Substitutions in an antibody Fv modelled against collagen alpha-1(XII) chain-like

The target is the collagen alpha-1(XII) chain-like protein of Clupeocephala, possibly a single domain of it.

Target sequence: CKTVVQADIVFLVDESWSVGQTSFSRVKDFISTIISSFQGMAFGTEGVRFGVTVFGDVPRMRIALTDYSSQEEVLRAVRDLPYVGGSRRMGDALQFLVDTVFSPVISRDHTPKIVVMITNGRSDDLVDAAAKAVADNGISLFAV

Starting Fv, with heavy (HC) and light (LC) chains each numbered sequentially: VH: QVQLVQSGAEVKKPGSSVKVSCKASGYTLSSYILHWVRQAPGQGLEWMGWISPRNGIPQYNEKFKGRVTITADKSTSTAYMELSSLRSEDTAVYYCARLDYIGAYWGQGTTVTVSS VL: DIQMTQSPSSLSASVGDRVTITCKASQNVLRQLAWYQQKPGKAPKSLISSASLLQSGVPSRFSGSGSGTDFTLTISSLQPEDFATYFCQQDWYKPFTFGQGTKVEIK

Here is the predicted structure of the unmutated complex.
Amino acid sequence: CKTVVQADIVFLVDESWSVGQTSFSRVKDFISTIISSFQGMAFGTEGVRFGVTVFGDVPRMRIALTDYSSQEEVLRAVRDLPYVGGSRRMGDALQFLVDTVFSPVISRDHTPKIVVMITNGRSDDLVDAAAKAVADNGISLFAV
Amino acid sequence: QVQLVQSGAEVKKPGSSVKVSCKASGYTLSSYILHWVRQAPGQGLEWMGWISPRNGIPQYNEKFKGRVTITADKSTSTAYMELSSLRSEDTAVYYCARLDYIGAYWGQGTTVTVSS
Amino acid sequence: DIQMTQSPSSLSASVGDRVTITCKASQNVLRQLAWYQQKPGKAPKSLISSASLLQSGVPSRFSGSGSGTDFTLTISSLQPEDFATYFCQQDWYKPFTFGQGTKVEIK
């Protein structure tokens, strides 16, 4: 039997050129450590779901919340994430959370929406409106 | 209603250029990327590039880099693809498309014929 | 470039049949794989994104599965309007290449 707790957890990851390959690999290790700490929990439709969205020039949803239903699959996917580079358009990324990552097609009722943003610098675009949209849509955003 | 309406068919001579337009309506032009895809007669689909209308930054298939220019005008909600130094193998239907996880919309296509 | 190989290249089927089309990527694309339907003279229509996410307005008889390099589109009970050509496309790295297509014909 696995513990059943519903939560939607998305890592929003800076992949700009300023991060670099070594730091990006450390970010993947950090994400893997967090996901591994959910051992013994149900994953998938009735449990915890993890997603990874990267941002640089444009946001890209590398792992959707609906993609995997086991811890092992998600961990394997994180290991295989590429580092692409680009600018650091954080405002576009925040708006993308609202419009796409947590769209009504993907979202679950009565389920916490948690975003852990991993970035090492200032945004190349304006963030204020997108940050408000994130808050207005009940998304808990944590920066590291 | 989301719609993508493209400019009309074109017949061009080798060595010339063509510029195809794609007018978007029925949604706020925002963080949605517009793709350009072509299809030669009797062949499959080929990705040419995309543009983010919010920031105006294009990305290209290296096969076409140097010959293709993709732009967007937010004030008219219109994207453009220009292909230069046309050859007979550029004869194809050219599509613009908004390809989202939650919705996808294709233009009707623009036939470009490069005749000898 | 990532090569996308579909099989079969064509098939004949009857209304009501279960149809399976496969798509193989030359490298791991996780689940960044889309499926499209195209009828002659028409623009493509998006069916599935992220390997299995059904697009709005697409009948539930369409489903997608797979991850990594091997992907499947299934039509559980073929209908007259499903006779078309089907394409996969990887959304992993540019150029975002398409498979060569699978033509589904009425028997």

All structures and binding outcomes here are predictions from a computed interface, not measurements.

1. LC Q32H replaces a glutamine that lies against target R62 and hydrogen-bonds to it. The modelled interaction gets much weaker than in the starting design, and the mutant cannot be placed reliably on the target. The rigid histidine ring probably cannot reproduce the reach and bonding geometry of the flexible amide.

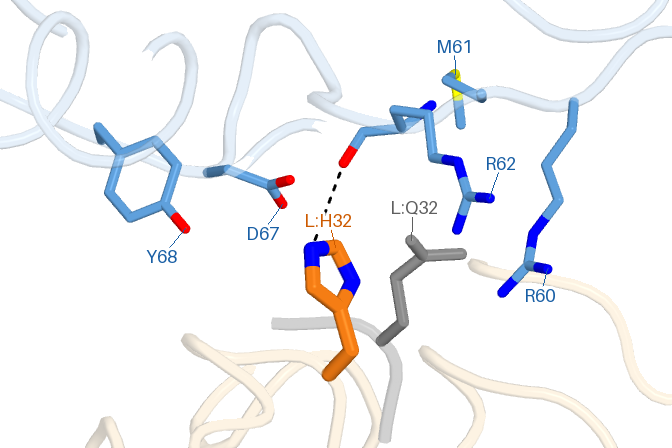
LC Q32H with target R60, M61, R62, D67 and Y68, showing the old side chain in gray, the new one in orange and target residues in blue. The close-ups each come from a single predicted structure, whose polar contacts are dashed; some don't hold up in repeat predictions, and the text doesn't count them.

2. LC F96Q exchanges a ring that rests on target R60 for a polar amide. The calculation strongly disfavors it and finds no dependable binding arrangement. An aromatic face may support the arginine in a way that glutamine cannot.

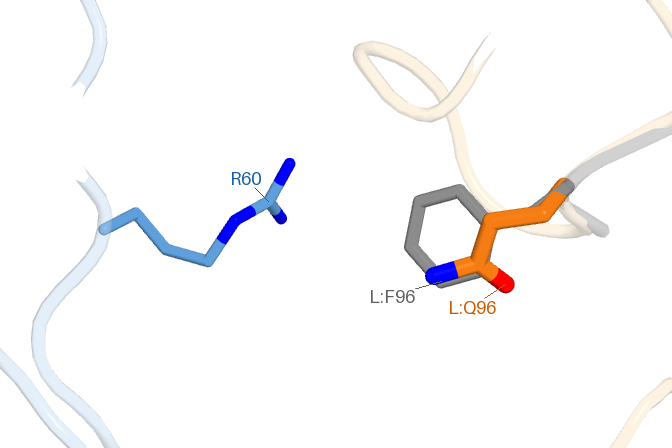
LC F96Q, overlaid on the earlier design's pose, with target R60.

3. LC D91A removes a carboxylate that forms a salt bridge with target R60, at a position whose backbone also hydrogen-bonds to that arginine. This is predicted to impair binding severely. The mutant's contacts are uncertain. Alanine retains the backbone groups, so the likely cause is the lost side chain, through either its charge or its influence on the shape of CDR-L3.

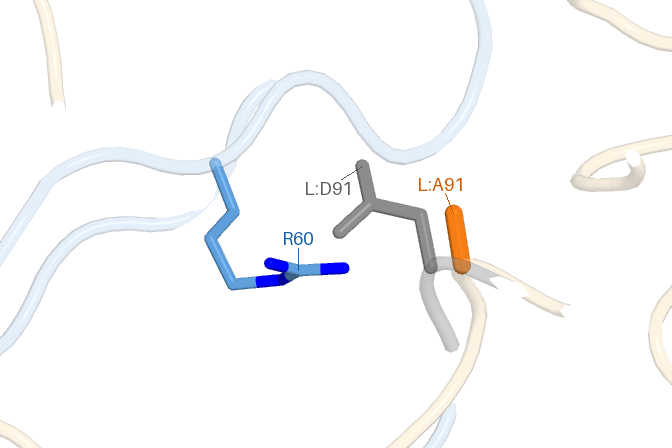
LC D91A beside target R60.

4. LC R31F alters an arginine that contacts target D67 and Y68, forming a salt bridge with D67 and a hydrogen bond to its backbone. The mutant is expected to be a far weaker binder, and no trustworthy complex emerges. Phenylalanine offers bulk without charge or side-chain hydrogen bonding, which presumably suits this acidic spot poorly.

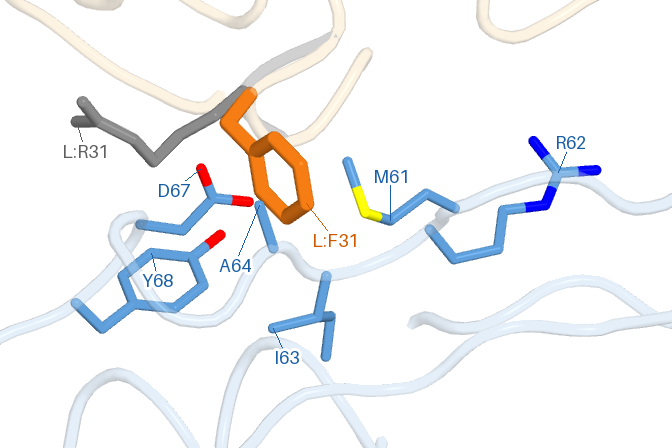
LC R31F, overlaid on the earlier design's pose, with target residues including R62, D67 and Y68.

5. LC W92R replaces a tryptophan whose ring sits on target P82 and whose backbone hydrogen-bonds to target R62. The modelled interaction gets much weaker, leaving the Fv's placement unresolved. Arginine likely loses the fit of ring against proline while bringing positive charge close to target R60 and R62.

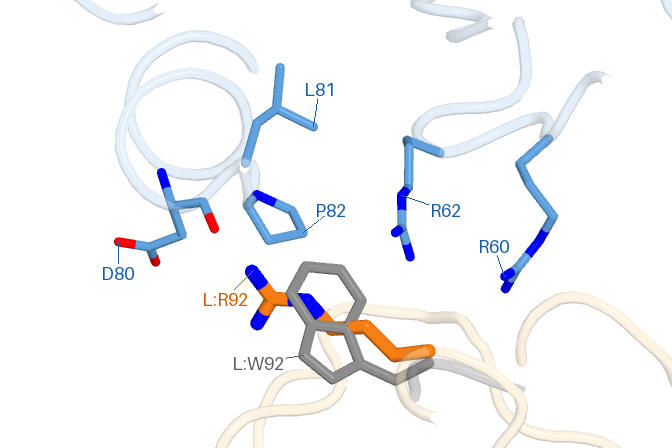
LC W92R, overlaid on the earlier design's pose, with target R60, R62, D80, L81 and P82.

6. HC S31K lengthens a CDR-H1 residue that only grazes target D99. The substitution is predicted to improve binding, and this mutant succeeds the starting design as the running best. The lysine forms a salt bridge with D99, suggesting that its length and positive charge engage a carboxylate that serine left largely unused.

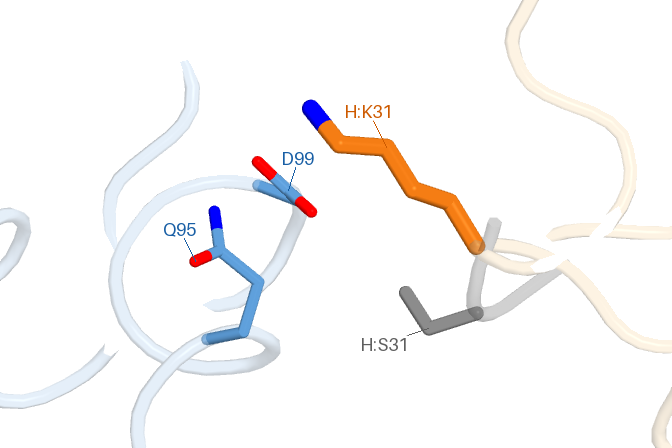
HC S31K with target Q95 and D99.

7. HC S52K changes a CDR-H2 serine in marginal contact with target V58. It is disfavored by the calculation and is not kept. The lysine merely brushes target P59 and D92, without a salt bridge, while elsewhere LC L30 settles against target A77. A long, charged side chain may be costly to accommodate here when it finds no firm partner.

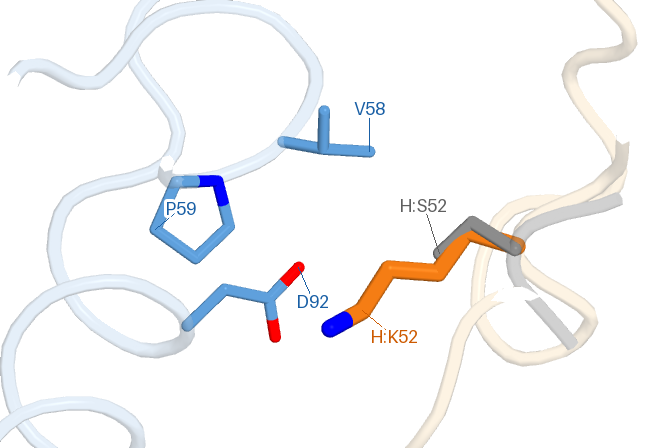
HC S52K with target V58, P59 and D92.

8. LC W92F shrinks the ring on target P82, at a position whose backbone hydrogen-bonds to target R60 and R62 in the running best. The modelled interaction gets much stronger, and the substitution is carried forward with HC S31K. Phenylalanine keeps the P82 contact and the bond to R62, but not that to R60, and LC Q32 gains a hydrogen bond to the target M61 backbone. LC L30 loses contact with target D80, and LC D91 loses its salt bridge to target R60. The smaller ring may seat the light-chain loops well enough to outweigh these losses.

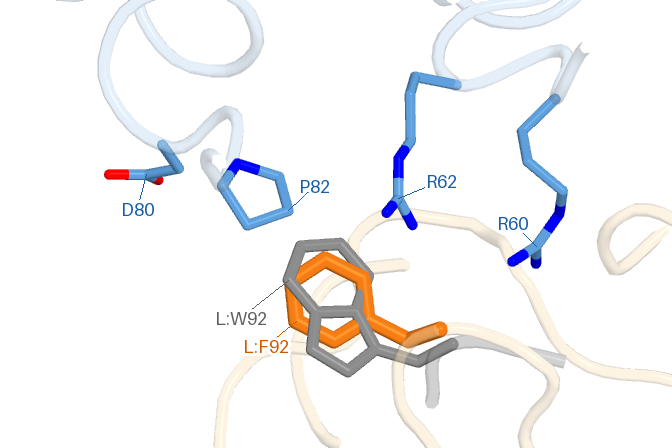
LC W92F with target R60, R62, D80 and P82.

9. LC L30Q puts a polar side chain in place of the leucine resting on target A77. This mutant is expected to be a weaker binder than the running best. Glutamine still touches A77 and adds a hydrogen bond to its backbone, but other hydrogen bonds disappear: HC Y101 to target R60, LC N28 to target D80, and LC Q32 to the target M61 backbone. The local gain seems to come at the expense of the wider fit.

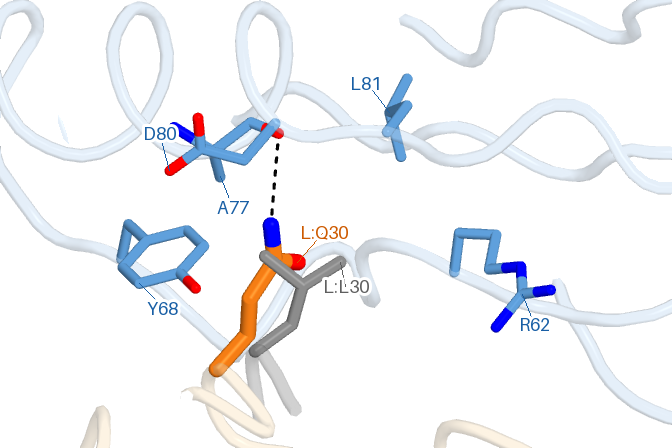
LC L30Q with target R62, Y68, A77, D80 and L81.

10. HC Y32F removes the hydroxyl from a tyrosine that has no persistent contact with the target. Predicted binding is essentially unchanged, and the running best stands. Phenylalanine likewise stays clear of the target, which probably explains the tolerance. The salt bridge between LC D91 and target R60 reappears without evident benefit.

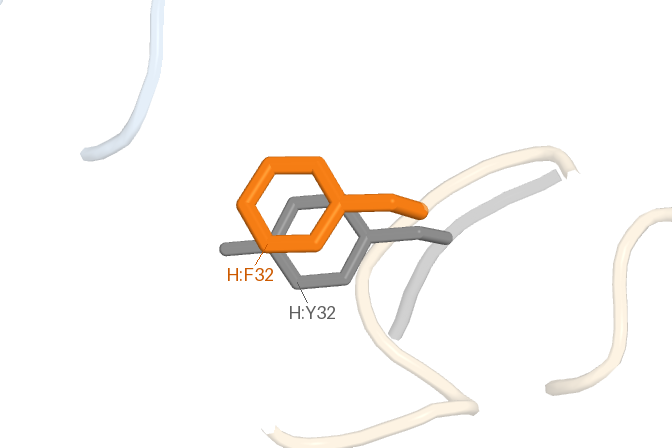
HC Y32F, with no target residue near enough to be drawn.

11. LC F92D places a carboxylate where the ring meets target P82 and the backbone bonds to target R62. The calculation heavily disfavors the mutant and cannot settle on a bound orientation. Although target arginines lie nearby, negative charge apparently cannot replace a nonpolar surface against the proline.

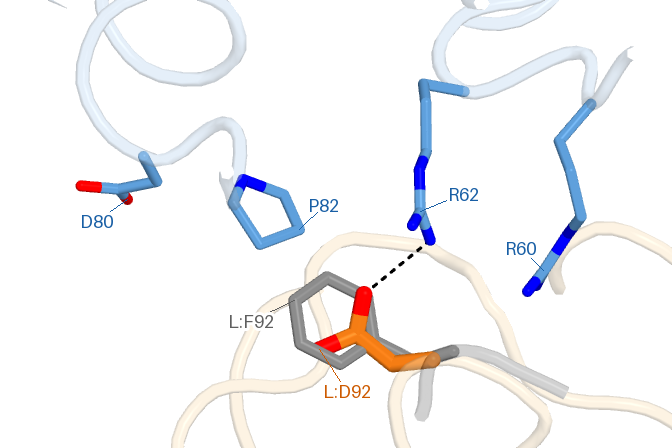
LC F92D with target R60, R62, D80 and P82.

12. LC F92I swaps the same ring on target P82 for a branched aliphatic side chain. It is predicted to impair binding. Isoleucine preserves the P82 contact but loses the backbone hydrogen bond to target R62. LC Q32 also loses its bond to the target M61 backbone, and LC Y93 leaves target V84. Hydrophobicity alone thus appears insufficient, and a flat ring may position the loop better.

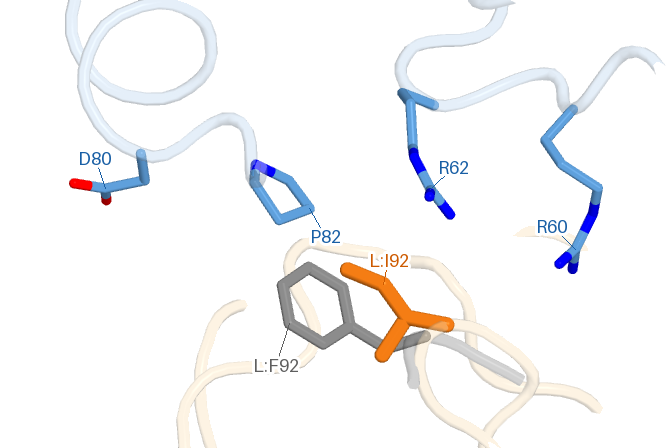
LC F92I with target R60, R62, D80 and P82.

13. HC I33E introduces an acid where isoleucine lies against target V58. The modelled interaction stays about as strong, and the substitution is not adopted. Glutamate scarcely reaches V58. HC Y101 loses its hydrogen bonds to target R60 and M61 and its contact with target T100, but now leans on R60, while LC L30 and F92 close onto target R62. These changes may roughly cancel.

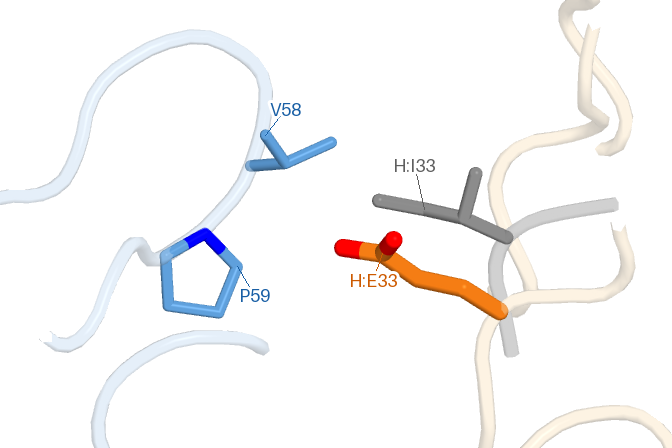
HC I33E with target V58 and P59.

14. HC Y101M replaces a CDR-H3 tyrosine that touches target M61, F96 and T100 and hydrogen-bonds to target R60 and the M61 backbone. The calculation shows no clear preference, so tyrosine stays. Methionine lies against target M61, A64 and I106, and LC D91 regains its salt bridge with target R60. Flexible nonpolar packing, together with that bridge, plausibly offsets the lost hydrogen bonds.

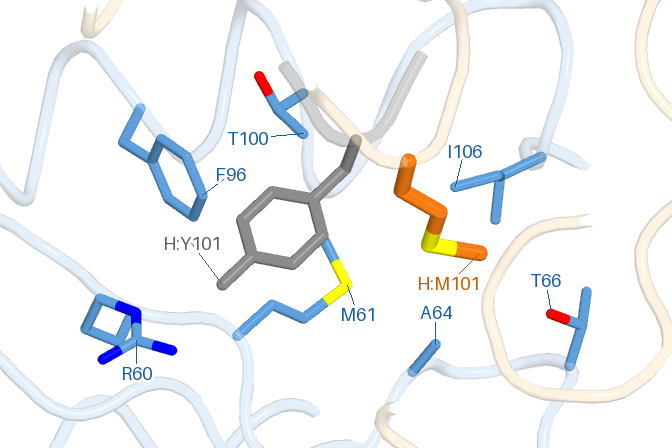
HC Y101M with target residues including R60, M61, A64, F96, T100 and I106.

15. LC L30V shortens the leucine that contacts target A77. A far weaker binder is expected. Valine still touches A77, but HC Y101 shifts, giving up target F96 and its hydrogen bonds to target R60 and M61 for contacts with target A64 and I106 and a hydrogen bond to target T66. Leucine's shape may help set the angle of the whole Fv, although the contacts do not readily explain so large a loss.

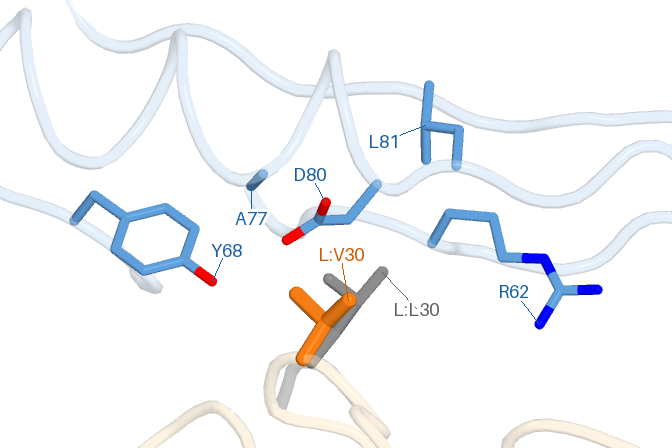
LC L30V with target R62, Y68, A77, D80 and L81.

16. LC F96Y adds a hydroxyl to a ring that only skims target R60 in the running best. Predicted binding remains about the same, and phenylalanine is retained. Tyrosine presses against R60 and hydrogen-bonds to it, while HC I102 gains contact with target S103. Set beside the glutamine mutant, this suggests that the ring matters more than a polar group.

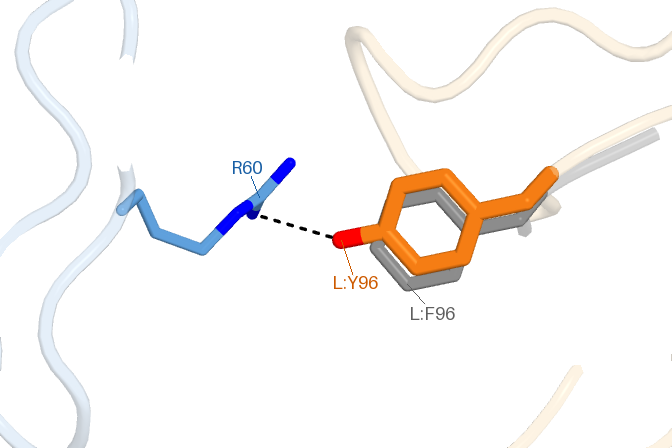
LC F96Y beside target R60.

17. LC R31N substitutes a short amide for the arginine that contacts target Y68 and forms a salt bridge with target D67. The modelled interaction gets much weaker, with no credible bound structure. Since neither asparagine nor phenylalanine serves here, the position probably needs positive charge, long reach or both.

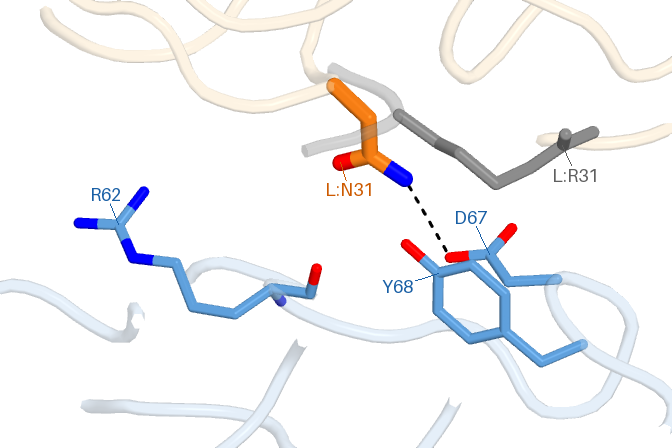
LC R31N with target R62, D67 and Y68.

The best design overall is mutant 8, which carries HC S31K/LC W92F. It is expected to be a much stronger binder than the starting Fv, and its interface is predicted with confidence.

Its sequence: VH: QVQLVQSGAEVKKPGSSVKVSCKASGYTLSKYILHWVRQAPGQGLEWMGWISPRNGIPQYNEKFKGRVTITADKSTSTAYMELSSLRSEDTAVYYCARLDYIGAYWGQGTTVTVSS VL: DIQMTQSPSSLSASVGDRVTITCKASQNVLRQLAWYQQKPGKAPKSLISSASLLQSGVPSRFSGSGSGTDFTLTISSLQPEDFATYFCQQDFYKPFTFGQGTKVEIK

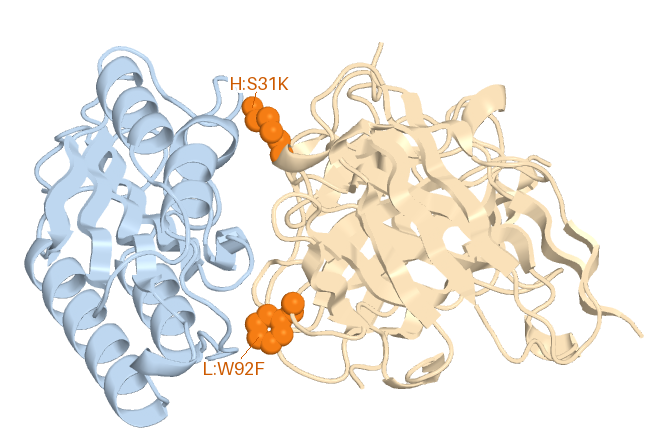
The whole final complex, with the target in pale blue, the binder in pale orange and the HC S31K/LC W92F side chains as orange spheres.

The predictions favor a binder whose light chain engages the target's R60–R62 strand and the surface around it. This calls for glutamine at LC 32 against target M61 and R62, arginine at LC 31 against target D67 and Y68, leucine at LC 30 on target A77, and an aromatic ring, preferably phenylalanine, at LC 92 on target P82. Near target R60, they favor an aromatic residue at LC 96 and aspartate at LC 91, although the aspartate's salt bridge is absent from the best design.

The heavy chain appears more tolerant. Lysine at HC 31 is favored opposite target D99, and HC R54, which is not varied, pairs with target D92. Phenylalanine at HC 32, glutamate at HC 33 and methionine at HC 101 are each accepted without predicted gain. The calculations argue against charged or branched aliphatic residues at LC 92, neutral ones at LC 31, shorter or polar ones at LC 30, histidine at LC 32, alanine at LC 91, glutamine at LC 96 and lysine at HC 52. Throughout, preserving the light chain's fit appears to matter more to predicted binding than adding an isolated hydrogen bond.